Designing a minibinder against a dephospho-CoA kinase

The surface covered by this binder was mostly helical: a hydrophobic patch edged with lysines and arginines, and a more polar, charged stretch of helices and loops beside it. It belongs to the dephospho-CoA kinase of a Chitinophagales bacterium. The binder had 74 residues in four helices.

Target sequence: MEARSANRNMLRIGVTGGIGAGKSTVCRVFEILGIPVFYADEESKQLLSDPIVKLEVIKLLGVNVYTDGNADRKKIAHIVFNNKEILKSFNAIMHPTVSRRFNSWLDKQHDVPYVIKEAALIFETGLEKDLNKIIIVAAPMDLRIRRIQSRDGITEEQALLRMQNQWPQEEKIKLSDFLIDNNDEQPIIPQILSLHEELTELAQVL

Starting binder: MSAKEQFKEVLLDYLKSQPDITEEEVKEIIKGFENIEDIIDAFYAAKYIFPDISDEVLALLSREIREERKKKKQ

Predicted starting complex, target first:
């Protein structure tokens, strides 16, 4: 039986970034370098399919919220959003499940200097407390606007409104340990390679 | 309009876009969420239940969390 405490000391790096900054592209480059990435937001989308979650959700909401092994998201929503105590109990099942999936995933990682947890809302949700270092992926305002416009088919004014509703990128940069500047003037690969070397060295002293 | 009220409006629109949820059901849900903790709980539940929730909803929640954290530092 492999001791789980050995991987609890694994250097855990967060990667975050605002809308249109390009954090997925950065994470793919780290994966090419052999660094495992846990995509926390994607894991959250899959939780209702988790066998442990299914058992606990059935205990809370009844067997009829699953049909042929698949969650009936409409029934779940109607029950959960109409009772605050059930809502809290539902989240009490779901929140720890993301942590358990991350820890289980982490226990499978070996022969790597560090791992990455990717999430859009690291600072907003307090996830930084569980991470050793945080990389922010940043991009100039005009590039982020154009990427959002292209992705969502909206006007520049609408894109600006969405960006105004987020934490300012400059504030998140101040809270982050490292910056990758995803702009048209500086390629990201040399930045990622330099940071990878630094993080690999950091992992050796843990 | 406060960031909390804007978040409620976006969550209302998102929930109304879901099959078989009526406007009256959504209004009753939103009416019951008076503090930031209830709104955060509703946001996470929506995120777990509806995998396609938009970044716009997340952005409004982000602003509320930032303001709450600033108050705790003062």
């Amino acid at each position: 039986m492999e001791a789980r405490s050995a991987n609890r000391n694994m250097l855990r790096i967060g990667v975050t970034g605002g809308i249109g900054a390009g954090k997925s592209t950065v994470c793919r480059v780290f994966e090419i370098l052999g660094i495992p990435v846990f995509y926390a937001d994607e894991e959250s989308k899959q939780l209702l399919s988790d066998p442990i979650v299914k058992l606990e959700v059935i205990k809370l909401l009844g067997v009829n919220v699953y049909t042929d092994g698949n969650a009936d998201r409409k029934k779940i929503a109607h029950i959960v959003f109409n009772n605050k105590e059930i809502l809290k109990s539902f989240n009490a099942i779901m929140h720890p499940t993301v942590s358990r999936r991350f820890n289980s995933w982490l226990d499978k990682q070996h022969d790597v200097p560090y791992v990455i947890k990717e999430a859009a809302l690291i600072f907003e949700t307090g996830l930084e407390k569980d991470l050793n270092k945080i990389i922010i992926v940043a991009a100039p305002m005009d590039l982020r606007i154009r990427r959002i416009q292209s992705r969502d088919g909206i006007t520049e004014e609408q894109a600006l409104l969405r960006m105004q509703n987020q934490w300012p990128q400059e504030e998140k940069i101040k809270l982050s340990d490292f910056l990758i500047d995803n702009n048209d003037e500086q390629p990201i690969i040399p930045q990622i390679l330099s940071l990878h070397e630094e993080l690999t060295e950091l992992a050796q002293v843990l | 309009m406060s960031a909390k009220e804007q978040f409620k409006e976006v969550l209302l629109d998102y929930l109304k876009s879901q099959p078989d949820i009526t406007e009256e059901e959504v209004k009753e849900i939103i009416k019951g969420f008076e503090n930031i903790e209830d709104i955060i709980d509703a946001f996470y539940a929506a995120k777990y239940i509806f995998p396609d929730i938009s970044d716009e909803v997340l952005a409004l929640l982000s602003r509320e969390i930032r303001e709450e954290r600033k108050k705790k530092k003062q």

Every structure and binding effect here was predicted by computer, and none was measured. In each round a script made one or more swaps in the current lead, the best binder up to that point, and the variant was compared with that lead.

1. Isoleucine 49 to alanine gave, by the model's reckoning, a weaker binder than the starting design. At the end of helix 3, Ile49 had rested against target Arg73, Ile76, Ala77, Val80, Phe81 and Phe90, with a backbone hydrogen bond to Arg73. The variant could not be placed reliably, so its contacts were unknown, but a methyl group was probably too small to fill that hydrophobic patch.

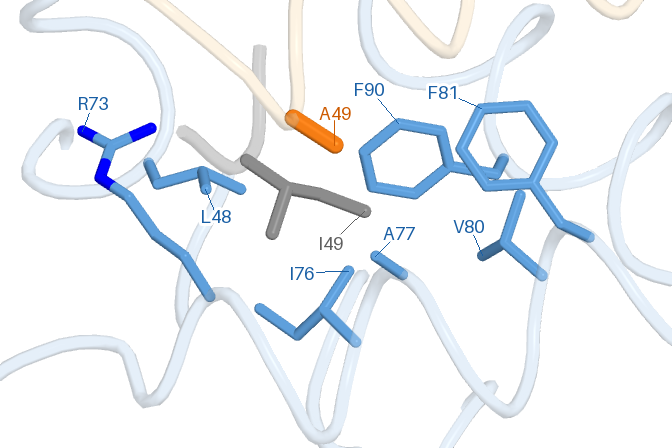
Isoleucine 49 to alanine near target Arg73, Ile76, Phe81 and Phe90, with the old side chain gray, the new one orange and target residues blue. Each close-up shows one of several predicted models, with close polar atoms joined by dashes; the text counts only contacts that most of the models share.

2. With alanine 59 to serine, the predicted interaction was about unaffected. In helix 4, Ala59 had touched target Asn165 and Gln166. Serine kept Gln166 and hydrogen-bonded to target Glu124 and the Trp167 backbone. Burying a hydroxyl costs it its water, which may have cancelled the gain. The swap was not kept.

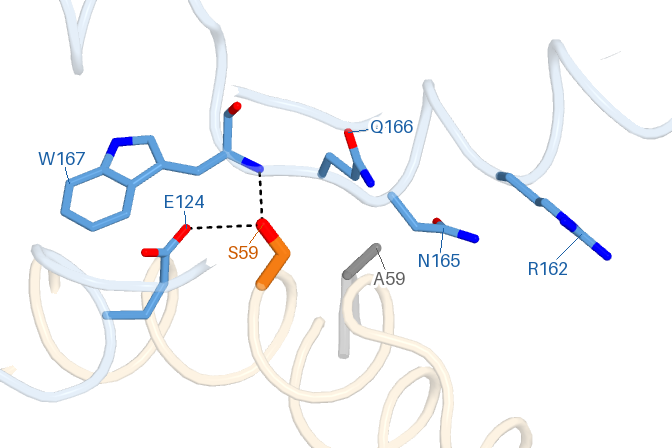
Alanine 59 to serine beside target Glu124, Asn165, Gln166 and Trp167.

3. For leucine 58 to isoleucine, modelled binding held about level. Both isomers lay against target Leu121 from helix 4, suggesting that this contact tolerated a change in branching. Binder Asp55 also came close to the like-charged target Asp152. The current lead stayed.

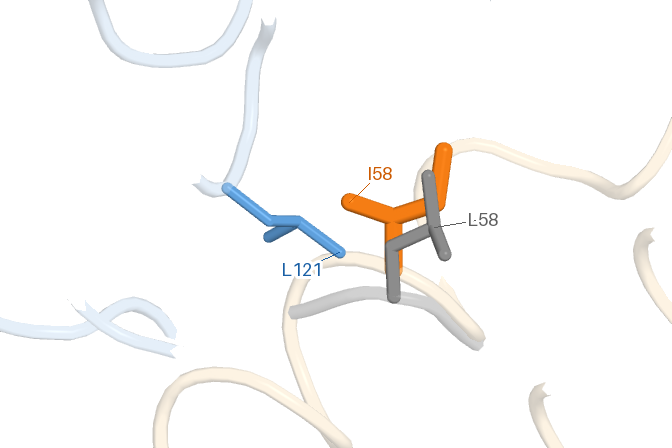
Leucine 58 to isoleucine next to target Leu121.

4. After tyrosine 44 to glutamate, proline 51 to glutamine and leucine 60 to glutamine, the binder showed a loss in predicted affinity. Tyr44 had covered target His95 and Thr125, the loop residue Pro51 had met target Lys45 and Arg73, and Leu60 had touched target Asn165. No trustworthy complex emerged. Making all these surfaces more polar may have cost packing, but no single swap could be blamed.

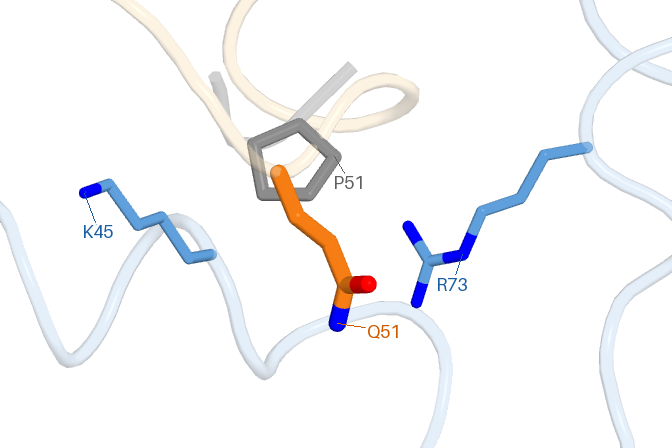
Proline 51 to glutamine near target Lys45 and Arg73.

5. Alanine 46 to isoleucine was predicted to be highly beneficial for binding. From helix 3, Ala46 had only grazed target Phe81, whereas isoleucine settled against the ring, plausibly filling a hydrophobic gap. Binder Ile21 and Glu25 also reached target Lys74, and binder Glu28 reached target His78, while binder Asp38 gave up its salt bridge to target Lys84. This variant became the current lead.

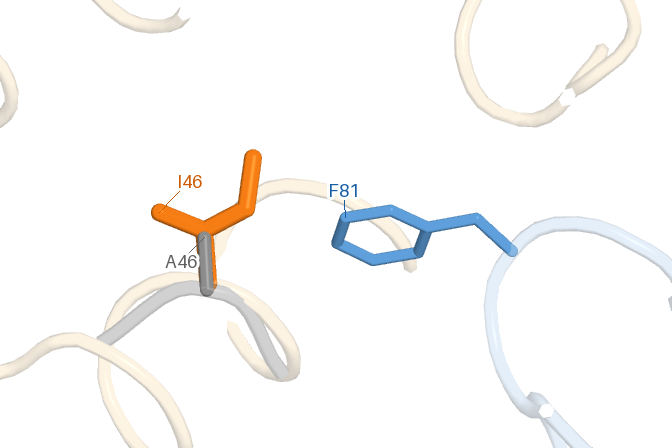
Alanine 46 to isoleucine beside target Phe81.

6. Aspartate 41 to glutamate, alanine 59 to serine and lysine 70 to glutamate made a much weaker binder in the model. In helix 3, Glu41 kept its predecessor's contacts with target Leu87 and Asn91, adding a hydrogen bond to Asn91 and a touch on Lys88. Ser59 traded a backbone hydrogen bond with target Gln166 for bonds to Glu124 and Trp167. Position 70 had no lasting contact either way. The local gains did not explain the drop, though binder Ile21, Glu28 and Ile29 lost contacts at target Lys74 and His78.

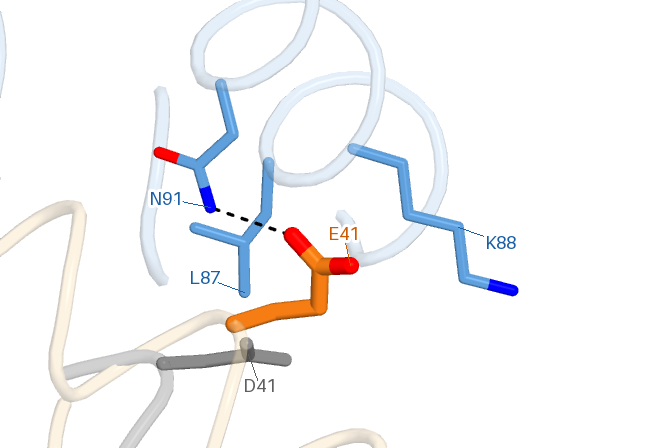
Aspartate 41 to glutamate near target Leu87, Lys88 and Asn91.

7. Under phenylalanine 43 to tyrosine, aspartate 55 to proline and arginine 69 to lysine, the computed interaction was strongly disfavoured. Position 43 stayed on target Leu121. In helix 4, Pro55 touched target Ile19 but forfeited the aspartate's salt bridge to Arg151. Lys69 still bonded to the backbone of target Phe123, but lost the arginine's contact with Gly126 and salt bridge to Glu128. Either missing charge pair could have mattered.

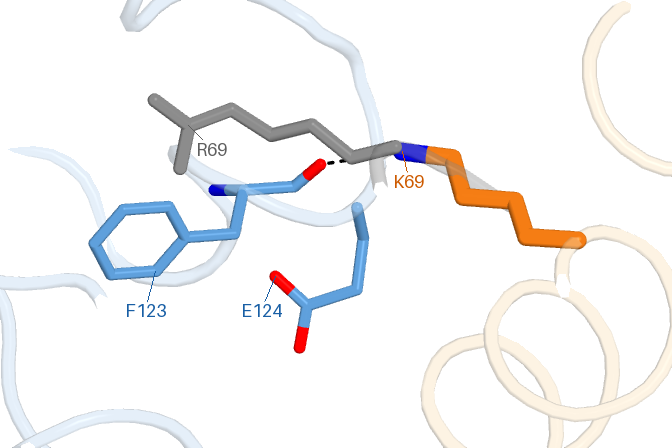
Arginine 69 to lysine near target Phe123 and Glu124, with the old binder laid onto the new pose.

8. For isoleucine 36 to phenylalanine, arginine 66 to lysine and arginine 69 to lysine, predicted binding worsened. The loop residue Phe36 added target Asn83 and Lys84 to its contacts with Phe81 and Leu87. Lys66 stayed on target Trp167 and paired with Glu171, while Lys69 again missed target Gly126 and Glu128. Binder Ile29 left target Lys74, His78 and Phe81, perhaps displaced by the new ring, although the swaps were not tested separately.

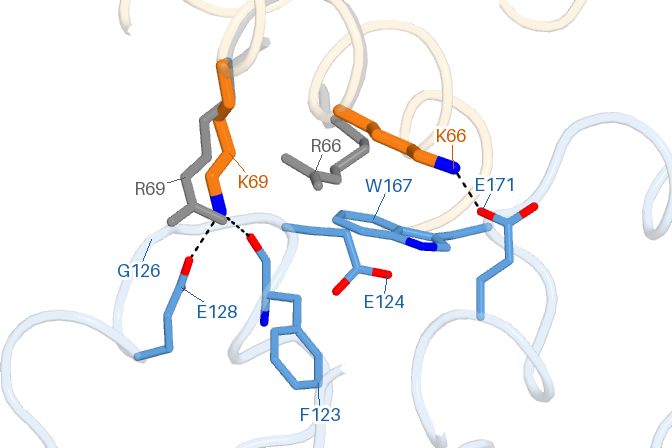
Arginine 69 to lysine and arginine 66 to lysine near target Phe123, Glu128, Trp167 and Glu171.

9. After alanine 59 to serine, this time alone on the Ile46 lead, the binder showed a large loss in expected affinity. Serine still touched target Gln166 but lacked the alanine's backbone hydrogen bond to it, and binder Ile21, Glu25 and Glu28 came away from target Lys74 and His78. The same swap had been neutral in round 2, so its effect seemed to depend on how the rest of the binder sat.

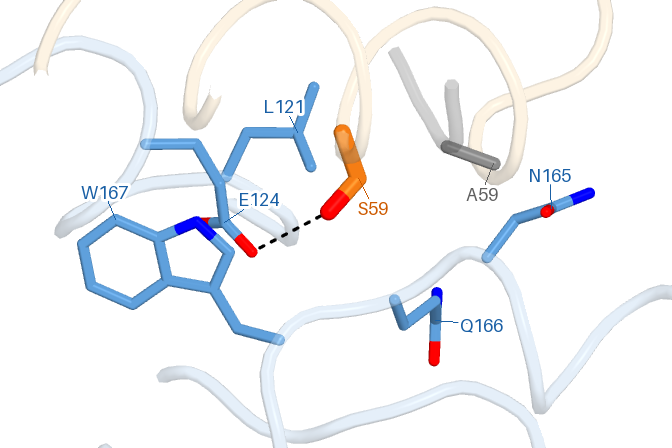
Alanine 59 to serine near target Glu124, Asn165 and Gln166, with the old binder laid onto the new pose.

10. Leucine 58 to glutamine was likely detrimental to binding, going by the model. Glutamine still lay against target Leu121, though an amide is a less natural partner for a leucine. Binder Ile21, Glu25 and Glu28 again left target Lys74 and His78, so the cost may have come from a shift in the whole pose.

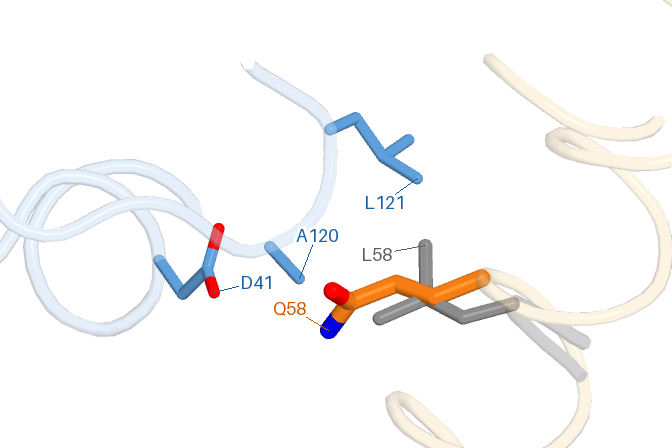
Leucine 58 to glutamine beside target Asp41, Ala120 and Leu121.

11. Aspartate 41 to glutamate, aspartate 55 to glutamate and leucine 58 to glutamine gave a stronger binder by the model's reckoning. Glu41 added a hydrogen bond to target Asn91, and Gln58 stayed on target Leu121. The longer Glu55 kept the salt bridge to target Arg151 and reached Arg162 and Ile19, despite nearing the like-charged Asp152. Since glutamine 58 alone had been unfavourable, the extra reach of one or both glutamates was a plausible explanation. All three swaps passed into the new lead.

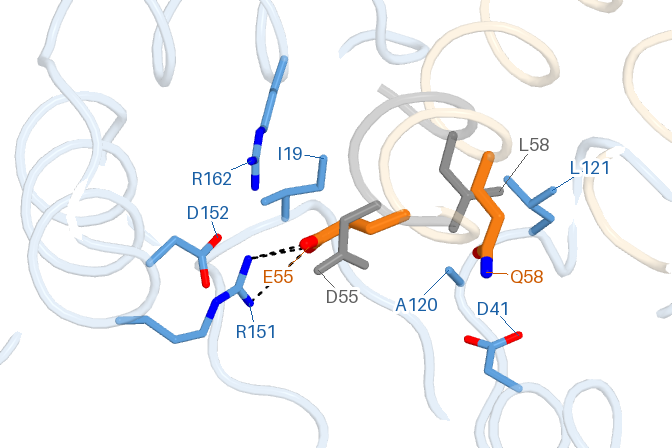
Aspartate 55 to glutamate and leucine 58 to glutamine near target Ile19, Leu121, Arg151, Asp152 and Arg162.

12. With glutamate 23 to proline, the modelled interaction was heavily disfavoured. Neither residue made a lasting target contact, so any effect was indirect. Proline restricts the backbone and may have repositioned helix 2, whose Glu28 lost target His78 and whose Ile29 lost target Lys74 and Ala77.

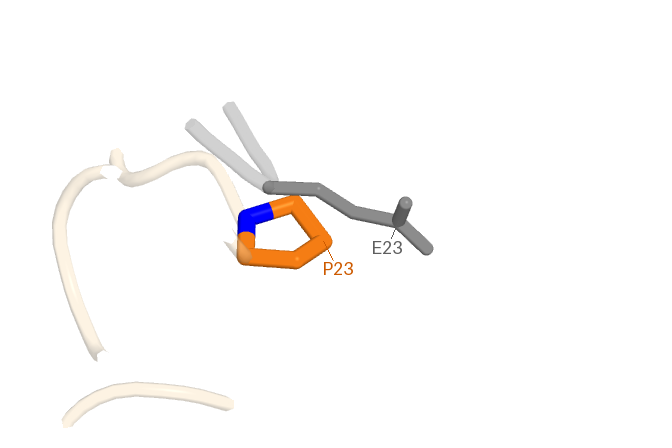
Glutamate 23 to proline, with the old binder laid onto the new pose and no target residue close enough to draw.

13. For phenylalanine 50 to methionine, predicted binding worsened sharply. In the loop after helix 3, Phe50 had pressed against target Arg73 and Ala77, while methionine only brushed those residues and Phe81. A flat, rigid ring probably filled this spot better than a flexible chain. The same helix 2 contacts as in round 12 disappeared.

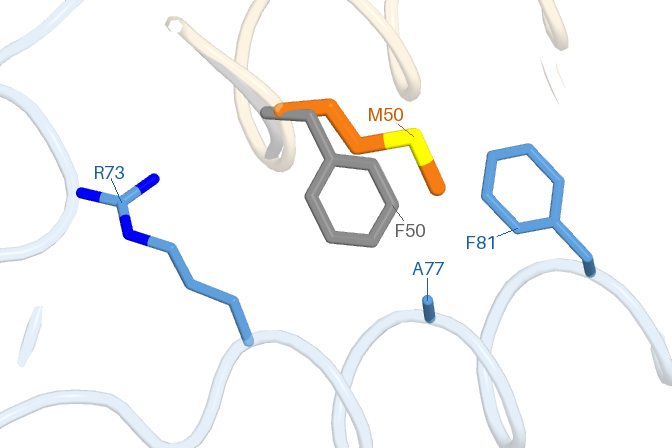
Phenylalanine 50 to methionine beside target Arg73, Ala77 and Phe81.

14. After aspartate 20 to asparagine, glutamate 55 to isoleucine and leucine 60 to histidine, computed affinity fell far below the current lead's. Asn20 kept the loop's backbone hydrogen bond to target Lys74, and His60 stayed on target Asn165. Ile55 lost the glutamate's contacts, including the salt bridges to target Arg151 and Arg162, and binder Gln58 and Leu61 left target Leu121. The missing acid was the likeliest cause, though it was not isolated.

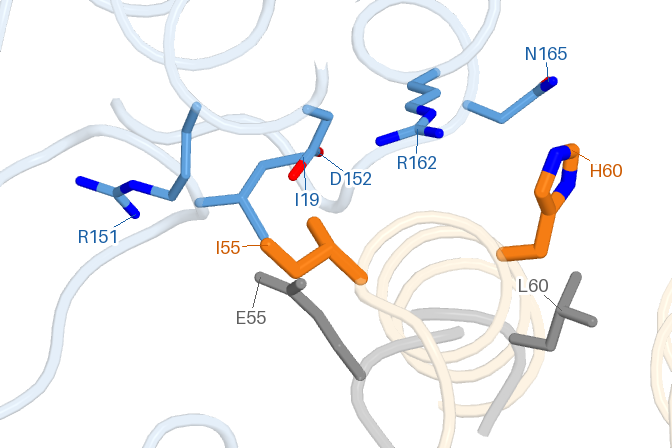
Glutamate 55 to isoleucine and leucine 60 to histidine near target Arg151, Arg162 and Asn165.

15. Isoleucine 21 to leucine, isoleucine 36 to serine and glutamate 41 to aspartate were together predicted to be roughly neutral. Leu21 still touched target Lys74, Ser36 let go of target Phe81 and Leu87, and Asp41 dropped the extra hydrogen bond to target Asn91. A new salt bridge from binder Glu37 to target Lys84 may have compensated, or those contacts may have mattered little. The lead was unchanged.

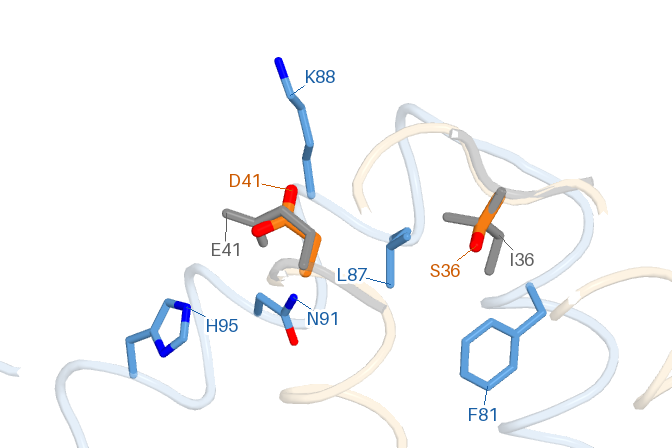
Glutamate 41 to aspartate and isoleucine 36 to serine near target Phe81, Leu87 and Asn91.

16. Glutamate 41 to phenylalanine, isoleucine 46 to valine and isoleucine 65 to lysine gave a far weaker binder in the model. Phe41 touched target Leu87 and Lys88 but kept only the backbone bond to Asn91. Val46 remained on target Phe81, and Lys65 lay against target Glu124, as isoleucine had, without a salt bridge. Contacts with target Lys74 and His78 thinned again. Less bulk at 46 would fit round 5, but the other swaps could equally have contributed.

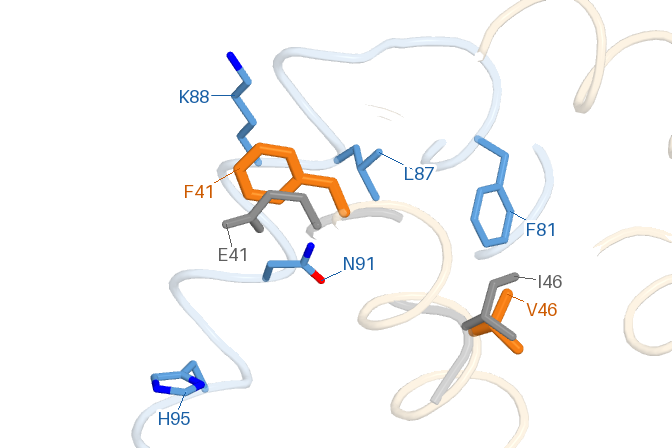
Glutamate 41 to phenylalanine and isoleucine 46 to valine near target Phe81, Leu87, Lys88 and Asn91.

17. Under tyrosine 44 to arginine, the expected interaction was essentially unaffected. Both side chains lay against target His95, suggesting that arginine's long chain and flat tip could stand in for the ring. Binder Tyr48 left target Phe90 and picked up Ser44 and Arg73. The swap was not carried forward.

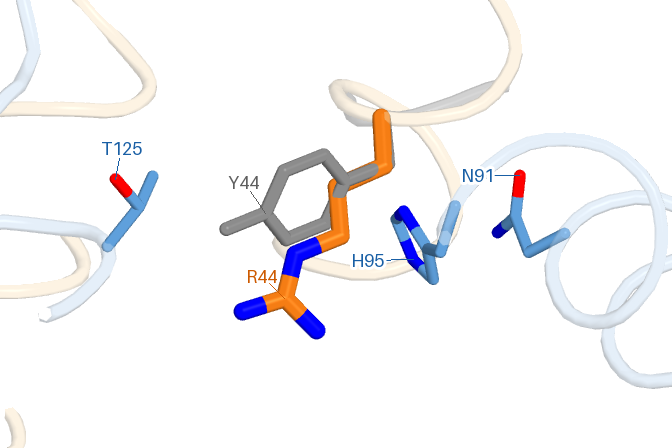
Tyrosine 44 to arginine beside target Asn91, His95 and Thr125.

18. For leucine 12 to glutamate, isoleucine 36 to valine and alanine 59 to serine, predicted binding improved. Position 12, in helix 1, had no lasting target contact before or after. Val36 kept target Phe81 but released Leu87, and binder Glu37 paired with target Lys84. Ala59 had barely reached the target in this lead, whereas serine touched target Arg162 and hydrogen-bonded to its backbone. That may have helped, but the credit could not be divided. All three swaps were kept.

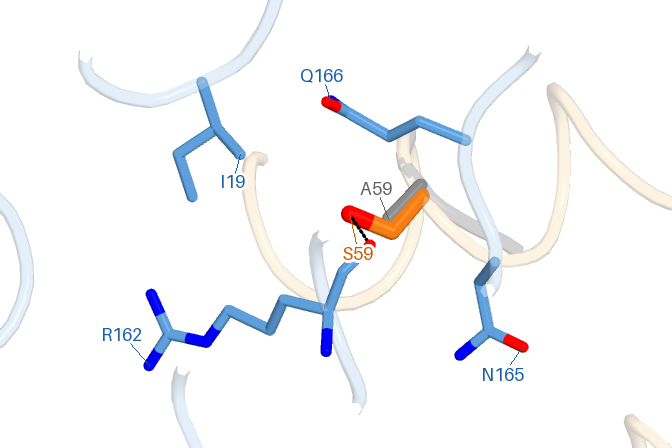
Alanine 59 to serine near target Ile19, Arg162, Asn165 and Gln166.

The round 18 variant was the best overall, with a confidently modelled interface and much better predicted binding than the start. It carried the swaps from rounds 5, 11 and 18: Glu12, Val36, Glu41, Ile46, Glu55, Gln58 and Ser59.

Final binder: MSAKEQFKEVLEDYLKSQPDITEEEVKEIIKGFENVEDIIEAFYAIKYIFPDISEEVQSLLSREIREERKKKKQ

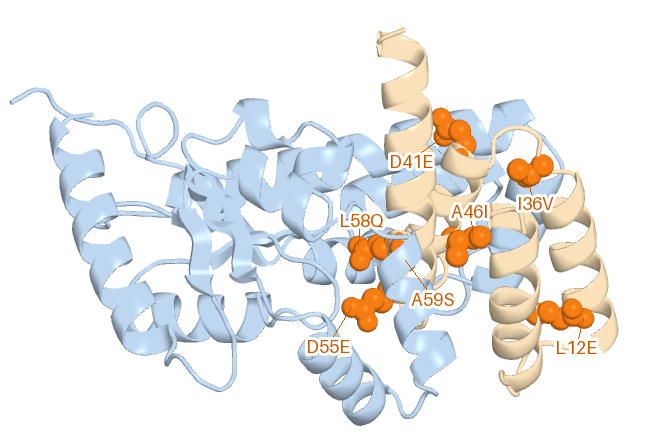
The final complex, with the target pale blue, the binder pale orange and the side chains that differ from the start as orange spheres.

For this target, the predictions favoured above all a well-filled hydrophobic patch around target Ala77, Phe81 and Phe90. Single swaps supported isoleucine at binder positions 46 and 49 and an aromatic ring at 50. Binder Tyr48 extended this core to target Met94 and His95, though it was never varied. They also favoured keeping binder Ile21 and helix 2 against target Lys74 and His78, since most large losses came with fewer contacts there.

On the polar side, the evidence came mostly from combined swaps. It pointed to glutamate at binder position 55, facing target Arg151 and Arg162, and more tentatively to arginine at 69 and either acid at 41. Position 44 accepted tyrosine or arginine, while Gln58 and Ser59 depended on their context. The predictions argued against shrinking the hydrophobic core, removing the acid at 55 or putting proline at 23, even though that position made no steady contact with the target.